The target is a DUF982 domain-containing protein from Paracoccaceae.

Target sequence: MWSQPVVFVHEKRGLQSIKSSFEALQILDSWWTKVDGAAYKNAIIVCVSAMQGERTHEDARAAFISALIEGDIDLAPVEKS

Starting nanobody binder, numbered sequentially along the chain: EVQLVESGGGLVQAGGSLRLFCAASGFQISRTMIAWLRQAPGKRREWVALIRRRSSPFYADSVKDRFTISRDNAKNTVSLQMNSLKPEDTAIYFCARFGAFEFDLWGQGTQVTVSS

Predicted starting complex, target first:
Amino acid sequence: MWSQPVVFVHEKRGLQSIKSSFEALQILDSWWTKVDGAAYKNAIIVCVSAMQGERTHEDARAAFISALIEGDIDLAPVEKS
Amino acid sequence: EVQLVESGGGLVQAGGSLRLFCAASGFQISRTMIAWLRQAPGKRREWVALIRRRSSPFYADSVKDRFTISRDNAKNTVSLQMNSLKPEDTAIYFCARFGAFEFDLWGQGTQVTVSS
């Protein structure tokens, strides 16, 4: 569980908001297109390691943000309810 | 009952091959991500291979090009083909299912011993 969600914009799926390393892995598994990138590969490693207890989930959050930037996916501000 | 059961471990000479199996009960393996992890004596448990639902498998650098993970949805199993085995591959190998916040289901493990 991340302390803050990550919010980003997908061209076809619209606004997405996730708050866990598992949700990040599902995104990286399902519709990611730039699969040869260093940040993409690192995000998978850190998310798996966080779920194993070897890295913090906040490390995984930061790795996922880097993968979004590498993939040219627009980040959005965290929404307030 | 929901469970994972590993099999196929044993003793093998360096350079040899071994195939591990992970049989799932109580859920469909096609709808989940499954990892193989290993733990050598005195070391932390480390992941070695990930079978993903839609994308190609992903491997740790230490086993890349030597290990192949695959899935048989009809038999509800995941397998790990291990080639070019080295003494440093000696470990207890586990399969585990990804849960929402952690690995939430583990097998009992199967011992792989690679002699020099």

All structures and outcomes here are predictions from a model, untested by experiment.

## Candidate 1

Four binder edits, phenylalanine 58 to tyrosine, phenylalanine 98 to serine, phenylalanine 101 to tyrosine and phenylalanine 103 to isoleucine, are predicted to be damaging relative to the start. No reliable pose emerges. Phe98 originally lies against the target's Phe22, Leu25, Val48 and Met51, a hydrophobic patch that small, polar serine probably covers poorly.

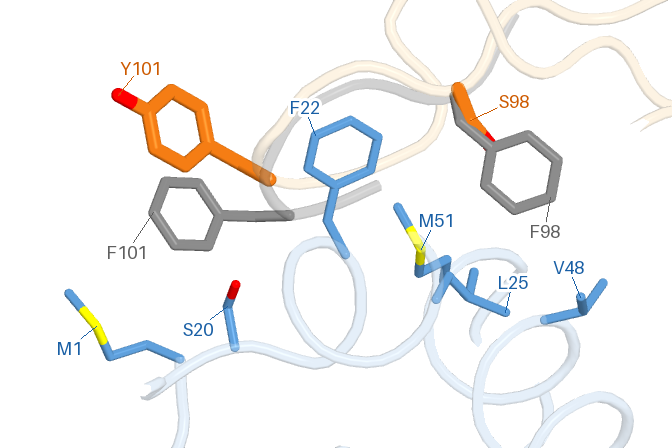
Phenylalanine 98 to serine and phenylalanine 101 to tyrosine, overlaid on the earlier pose, with old side chains gray, new ones orange and target residues, including Met1, Phe22 and Met51, blue. In every panel, a dashed line is a polar contact in that particular model; the text goes by what most predictions agree on, which may be fewer bonds.

## Candidate 2

Arginine 52 to leucine with phenylalanine 98 to leucine is expected to enhance affinity greatly. Position 52 gives up a salt bridge to target Asp29 and a hydrogen bond to Tyr40, but still touches Asp29 and reaches Ile44. Leu98 keeps target Leu25 and Met51. Compact hydrophobic side chains may fit better, though neither edit is isolated. This becomes the best design so far, the basis for further edits and comparisons.

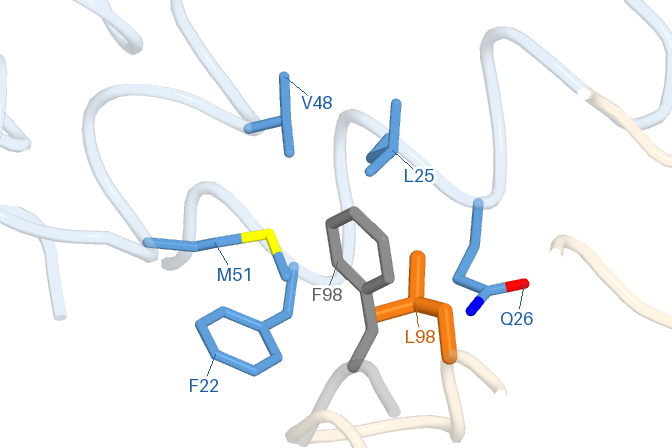
Phenylalanine 98 to leucine, beside target Phe22, Leu25 and Met51.

## Candidate 3

The calculation strongly disfavors leucine 52 to phenylalanine, arginine 54 to lysine, phenylalanine 58 to methionine and leucine 98 to glutamine together. The binder's placement is uncertain. Phe52 may crowd target Asp29 and Ile44, while Gln98 brings a polar amide to a hydrophobic site.

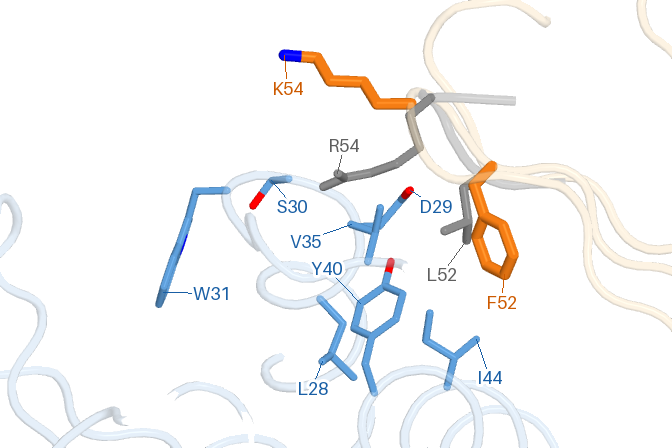
Arginine 54 to lysine and leucine 52 to phenylalanine, near target Asp29 and Ile44.

## Candidate 4

Phenylalanine 58 to leucine with alanine 100 to leucine is predicted to be very damaging. Beforehand, Phe58 rests on target Lys41, Ile44 and Ile45, and Ala100 grazes target Phe22 and Gln26. Losing the broad ring may matter, but there is no dependable pose to show it.

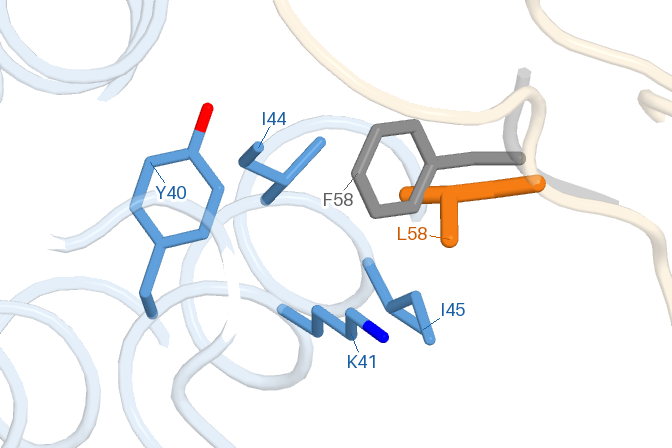
Phenylalanine 58 to leucine, beside target Lys41, Ile44 and Ile45.

## Candidate 5

Arginine 53 to aspartate with alanine 100 to serine is expected to reduce affinity sharply. Arg53's salt bridge to target Asp29 and hydrogen bond to Gln26 disappear. Asp53 instead sets a negative charge beside Asp29, making repulsion a likely contributor. Ser100 only brushes target Phe22.

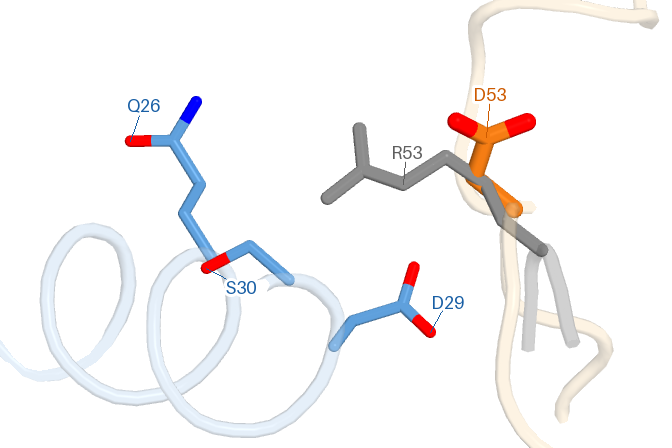
Arginine 53 to aspartate, near target Gln26 and Asp29.

## Candidate 6

Leucine 52 to tyrosine with alanine 100 to tyrosine is strongly disfavored by the calculation. The complex cannot be modelled with confidence. Tyrosine may be too bulky where Leu52 meets target Asp29 and Ile44.

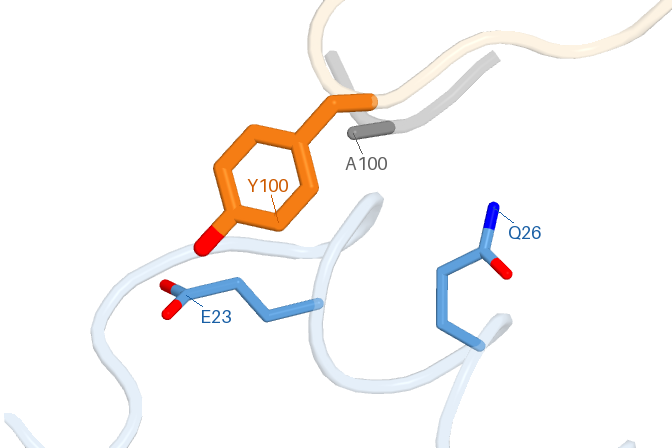
Alanine 100 to tyrosine, overlaid on the earlier pose near target Glu23 and Gln26.

## Candidate 7

Phenylalanine 58 to leucine with leucine 98 to phenylalanine is predicted to be highly damaging. Leu58 loses target Ile45, whereas the restored Phe98 adds target Phe22 and Gln26. Binder Arg53 also loses its hydrogen bond to Gln26. A side chain that touches more residues need not fit better.

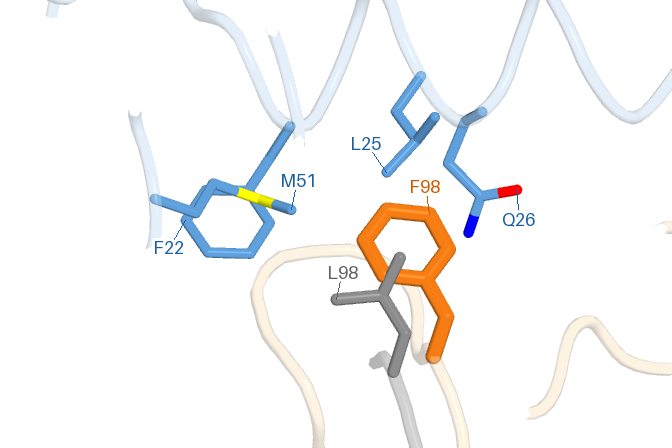
Leucine 98 to phenylalanine, among target Phe22, Leu25, Gln26 and Met51.

## Candidate 8

Arginine 53 to proline with phenylalanine 58 to histidine is disfavored by the calculation. Pro53 forfeits the salt bridge to target Asp29, and the more polar His58 trades target Lys41 and Ile45 for Tyr40. The pose also shifts, obscuring each edit's share.

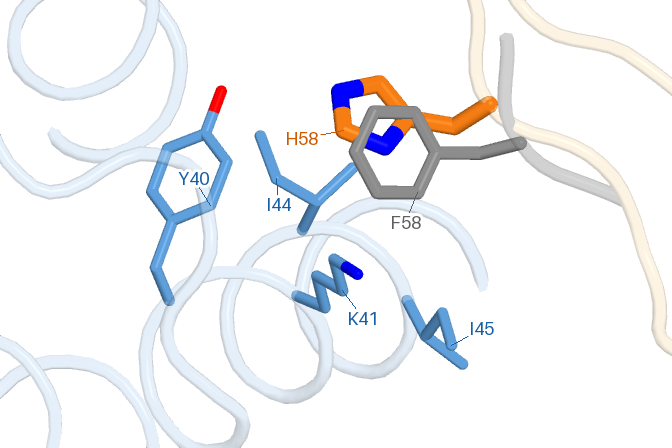
Phenylalanine 58 to histidine, beside target Tyr40, Lys41, Ile44 and Ile45.

## Candidate 9

Glutamine 28 to leucine, arginine 54 to asparagine, serine 56 to arginine and alanine 100 to proline are together predicted to be advantageous. Asn54 replaces a salt bridge and scattered backbone bonds with hydrogen bonds focused on target Asp29, a role suited to its short amide. Arg56 reaches target Val35 and Pro100 settles against target Phe22, plausibly extending the nonpolar contact. Binder Leu28 makes no lasting contact. All four edits carry forward.

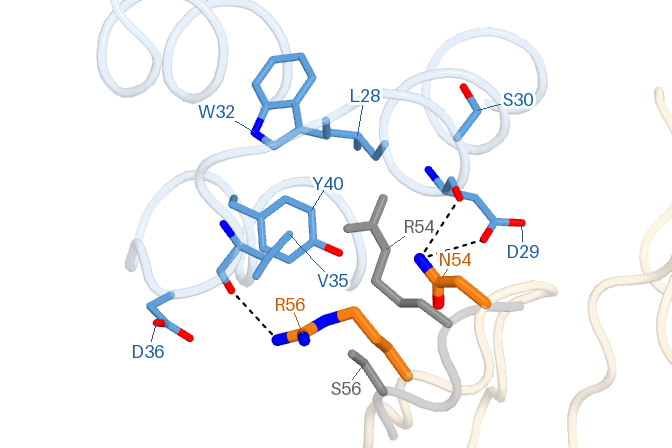
Arginine 54 to asparagine and serine 56 to arginine, near target Asp29 and Val35.

## Candidate 10

Leucine 50 to serine, leucine 52 to glutamate, arginine 53 to tyrosine and asparagine 54 to tyrosine are expected to reduce affinity greatly. No trustworthy pose results. Ser50 probably gives up leucine's contact with target Val48, while Glu52 may repel target Asp29 just as its polar partners are replaced.

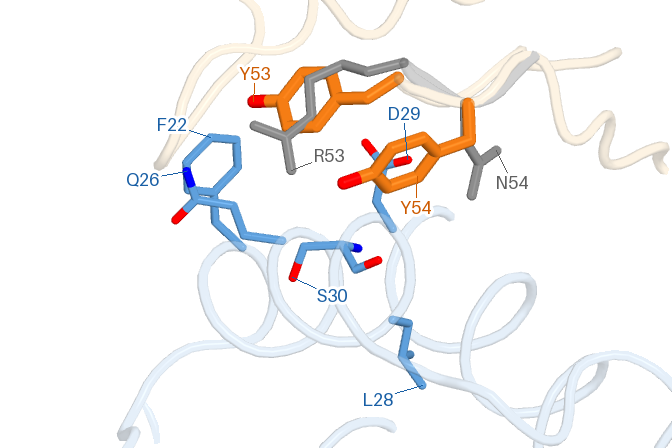
Arginine 53 and asparagine 54 to tyrosine, overlaid on the earlier pose near target Gln26 and Asp29.

## Candidate 11

Asparagine 54 to methionine, arginine 56 to phenylalanine, tyrosine 59 to serine and phenylalanine 103 to tyrosine are heavily disfavored by the calculation. Methionine cannot reproduce the amide's hydrogen bonds to target Asp29, and binder Met33 and Pro100 both leave target Phe22. Tyr103's new hydrogen bond to target Gln52 apparently cannot compensate.

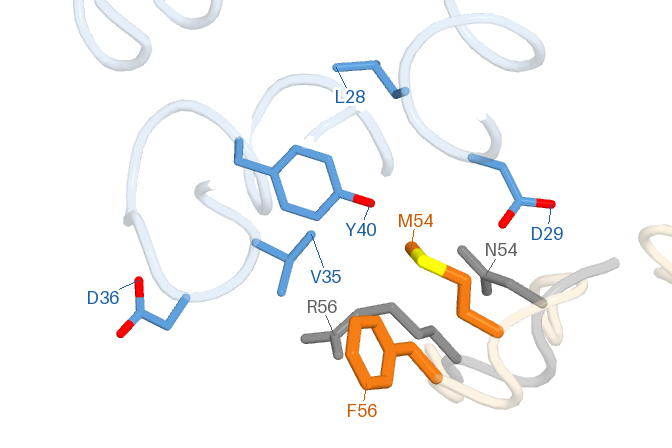
Asparagine 54 to methionine and arginine 56 to phenylalanine, near target Asp29 and Val35.

## Candidate 12

Leucine 50 to isoleucine, arginine 53 to aspartate, tyrosine 59 to phenylalanine and phenylalanine 101 to asparagine are predicted to be damaging. Contacts at positions 50, 59 and 101 persist. Suspicion therefore falls on Asp53, which again replaces the salt bridge to target Asp29 with a like charge.

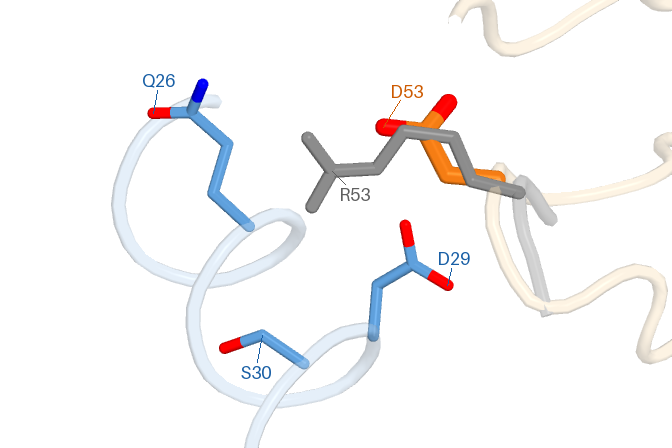
Arginine 53 to aspartate, beside target Gln26, Asp29 and Ser30.

## Candidate 13

With leucine 52 to alanine, leucine 98 to isoleucine, proline 100 to tyrosine and phenylalanine 101 to arginine, affinity is expected to fall steeply. Ala52 scarcely reaches target Asp29. Ile98 exchanges target Phe22 and Met51 for Leu25, and Tyr100 meets target Gln26 instead of Phe22, which Arg101 only skims. The hydrophobic patch seems less well covered.

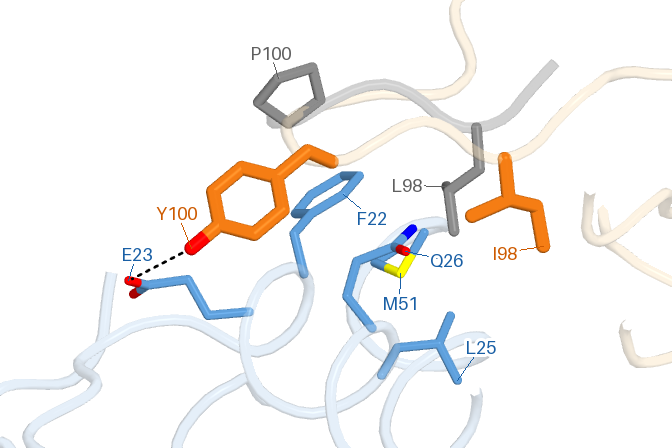
Leucine 98 to isoleucine and proline 100 to tyrosine, near target Phe22, Leu25 and Gln26.

## Candidate 14

Serine 30 to arginine, methionine 33 to phenylalanine, phenylalanine 58 to histidine and phenylalanine 101 to histidine are predicted to be very damaging. Phe33 adds target Gln26 and Asp29, while Arg30 and His101 remain peripheral. His58 loses target Lys41 and binder Arg53 loses its bond to the Gln26 backbone, which may explain part of the decline.

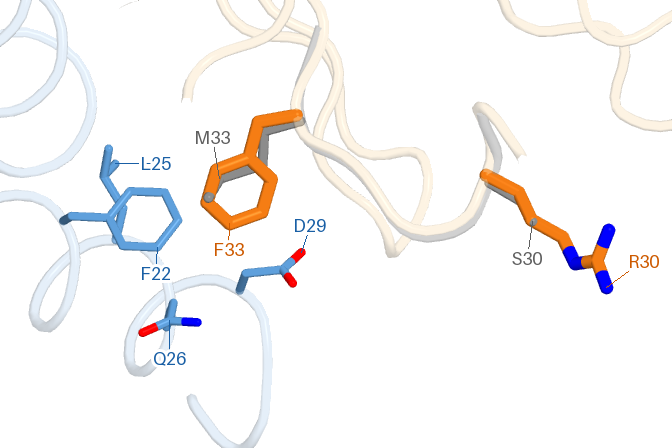
Methionine 33 to phenylalanine and serine 30 to arginine, with target Phe22, Leu25 and Asp29.

## Candidate 15

Isoleucine 29 to valine, threonine 32 to tyrosine, methionine 33 to phenylalanine and arginine 53 to proline are favored by the calculation. Phe33 keeps target Leu25 and trades Phe22 for Asp29, against which binder Pro53 and Asn54 also rest. Snug packing may offset the lost salt bridge; binder Val29 and Tyr32 have no stable target contacts. Phe33 and Pro53 each appeared in a disfavored candidate, so accompanying edits matter. All four join the best design so far.

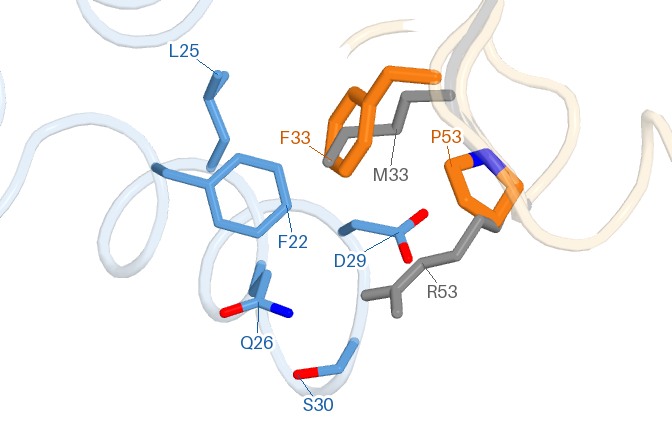
Methionine 33 to phenylalanine and arginine 53 to proline, near target Leu25 and Asp29.

## Candidate 16

Phenylalanine 33 to arginine, asparagine 54 to histidine, leucine 98 to phenylalanine and phenylalanine 103 to glutamate are expected to reduce affinity severely. The pose is unresolved, but charges probably suit neither Phe33's place by target Leu25 nor Phe103's by target Val48.

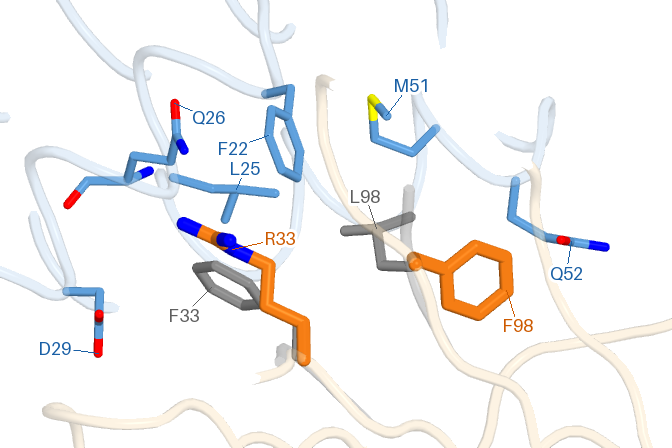
Phenylalanine 33 to arginine and leucine 98 to phenylalanine, overlaid on the earlier pose near target Leu25, Asp29 and Met51.

## Candidate 17

Leucine 52 to isoleucine, arginine 56 to leucine, tyrosine 59 to histidine and proline 100 to leucine are strongly disfavored by the calculation. Ile52 loses target Ile44 and binder Leu98 loses target Phe22, although Leu56 gains target Tyr40. These modest shifts do not fully explain the result; altered branching and the loss of proline's rigidity may contribute.

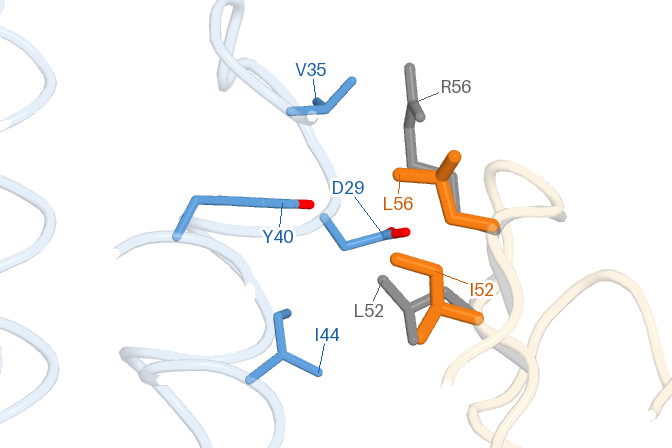
Leucine 52 to isoleucine and arginine 56 to leucine, near target Val35, Tyr40 and Ile44.

## Candidate 18

Leucine 50 to tyrosine, leucine 52 to serine, arginine 56 to leucine and proline 100 to tyrosine are predicted to be highly damaging. No convincing arrangement is found. Tyr50 may crowd target Val48, while Ser52 is probably too short to reach target Ile44 as leucine does.

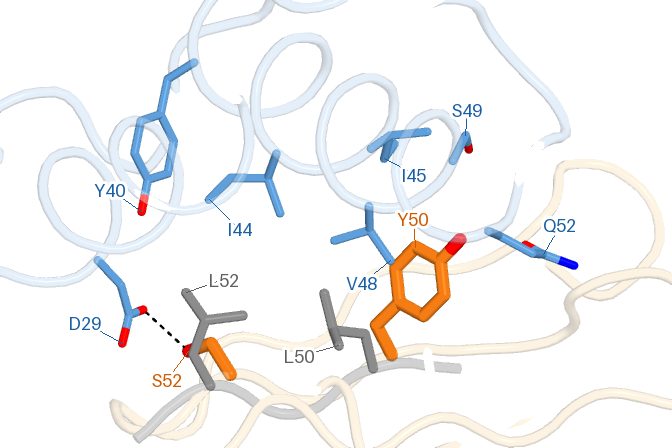
Leucine 50 to tyrosine and leucine 52 to serine, near target Asp29, Ile44 and Val48.

## Candidate 19

Arginine 56 to phenylalanine with proline 100 to glutamate is expected to reduce affinity. The positions still touch target Val35 and Phe22 respectively, so contacts alone offer no explanation. Glutamate may loosen the loop or be costly to bury.

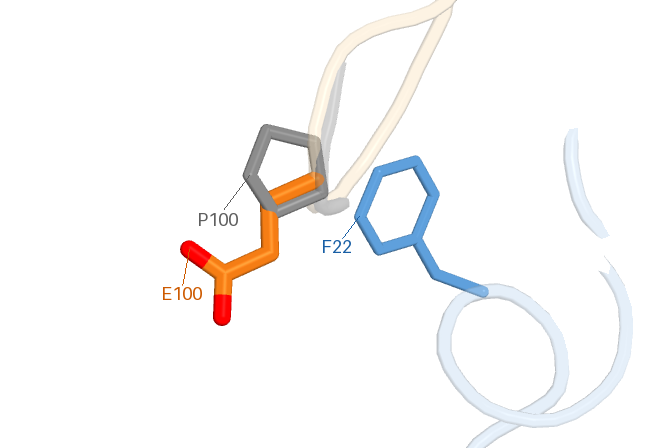
Proline 100 to glutamate, beside target Phe22.

## What the target wants from a binder

Candidate 15 is the best overall. It retains the edits of candidates 2 and 9, has a confidently modelled interface and is strongly favored over the start by the calculation.

Final sequence: EVQLVESGGGLVQAGGSLRLFCAASGFLVSRYFIAWLRQAPGKRREWVALILPNSRPFYADSVKDRFTISRDNAKNTVSLQMNSLKPEDTAIYFCARLGPFEFDLWGQGTQVTVSS

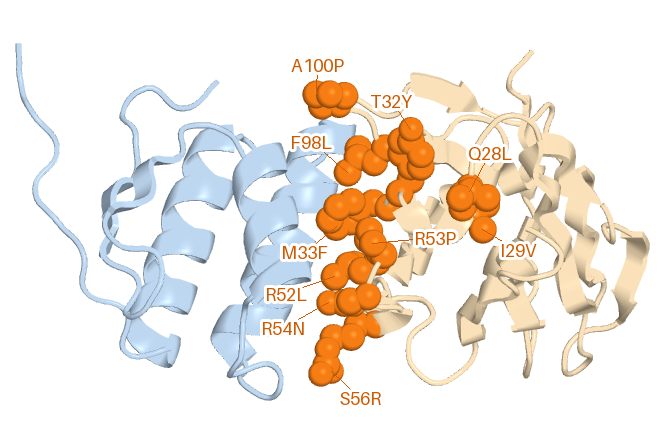
The final complex, with the target pale blue, the binder pale orange and side chains that differ from the start as orange spheres.

The predictions favor well-fitted hydrophobic cover for the target's helices. Binder Leu98 and Pro100 share target Phe22, with Leu98 also reaching Met51, while binder Phe33 covers Leu25. The binder's Trp47, Leu50 and Phe103 surround target Val48, and its Phe58 ring lies along target Tyr40, Lys41 and Ile44.

Around target Asp29, they favor close packing from binder Leu52 and Pro53 and a short hydrogen-bonding amide at Asn54, with Arg56 extending to target Val35. A salt bridge to Asp29 appears dispensable.

They disfavor acidic side chains near Asp29, polar or charged replacements on the hydrophobic patches, and every candidate that replaces binder Leu52, Phe58 or Leu98, even with something similar. Because edits always come in groups, these preferences are firmer for combinations than for single residues.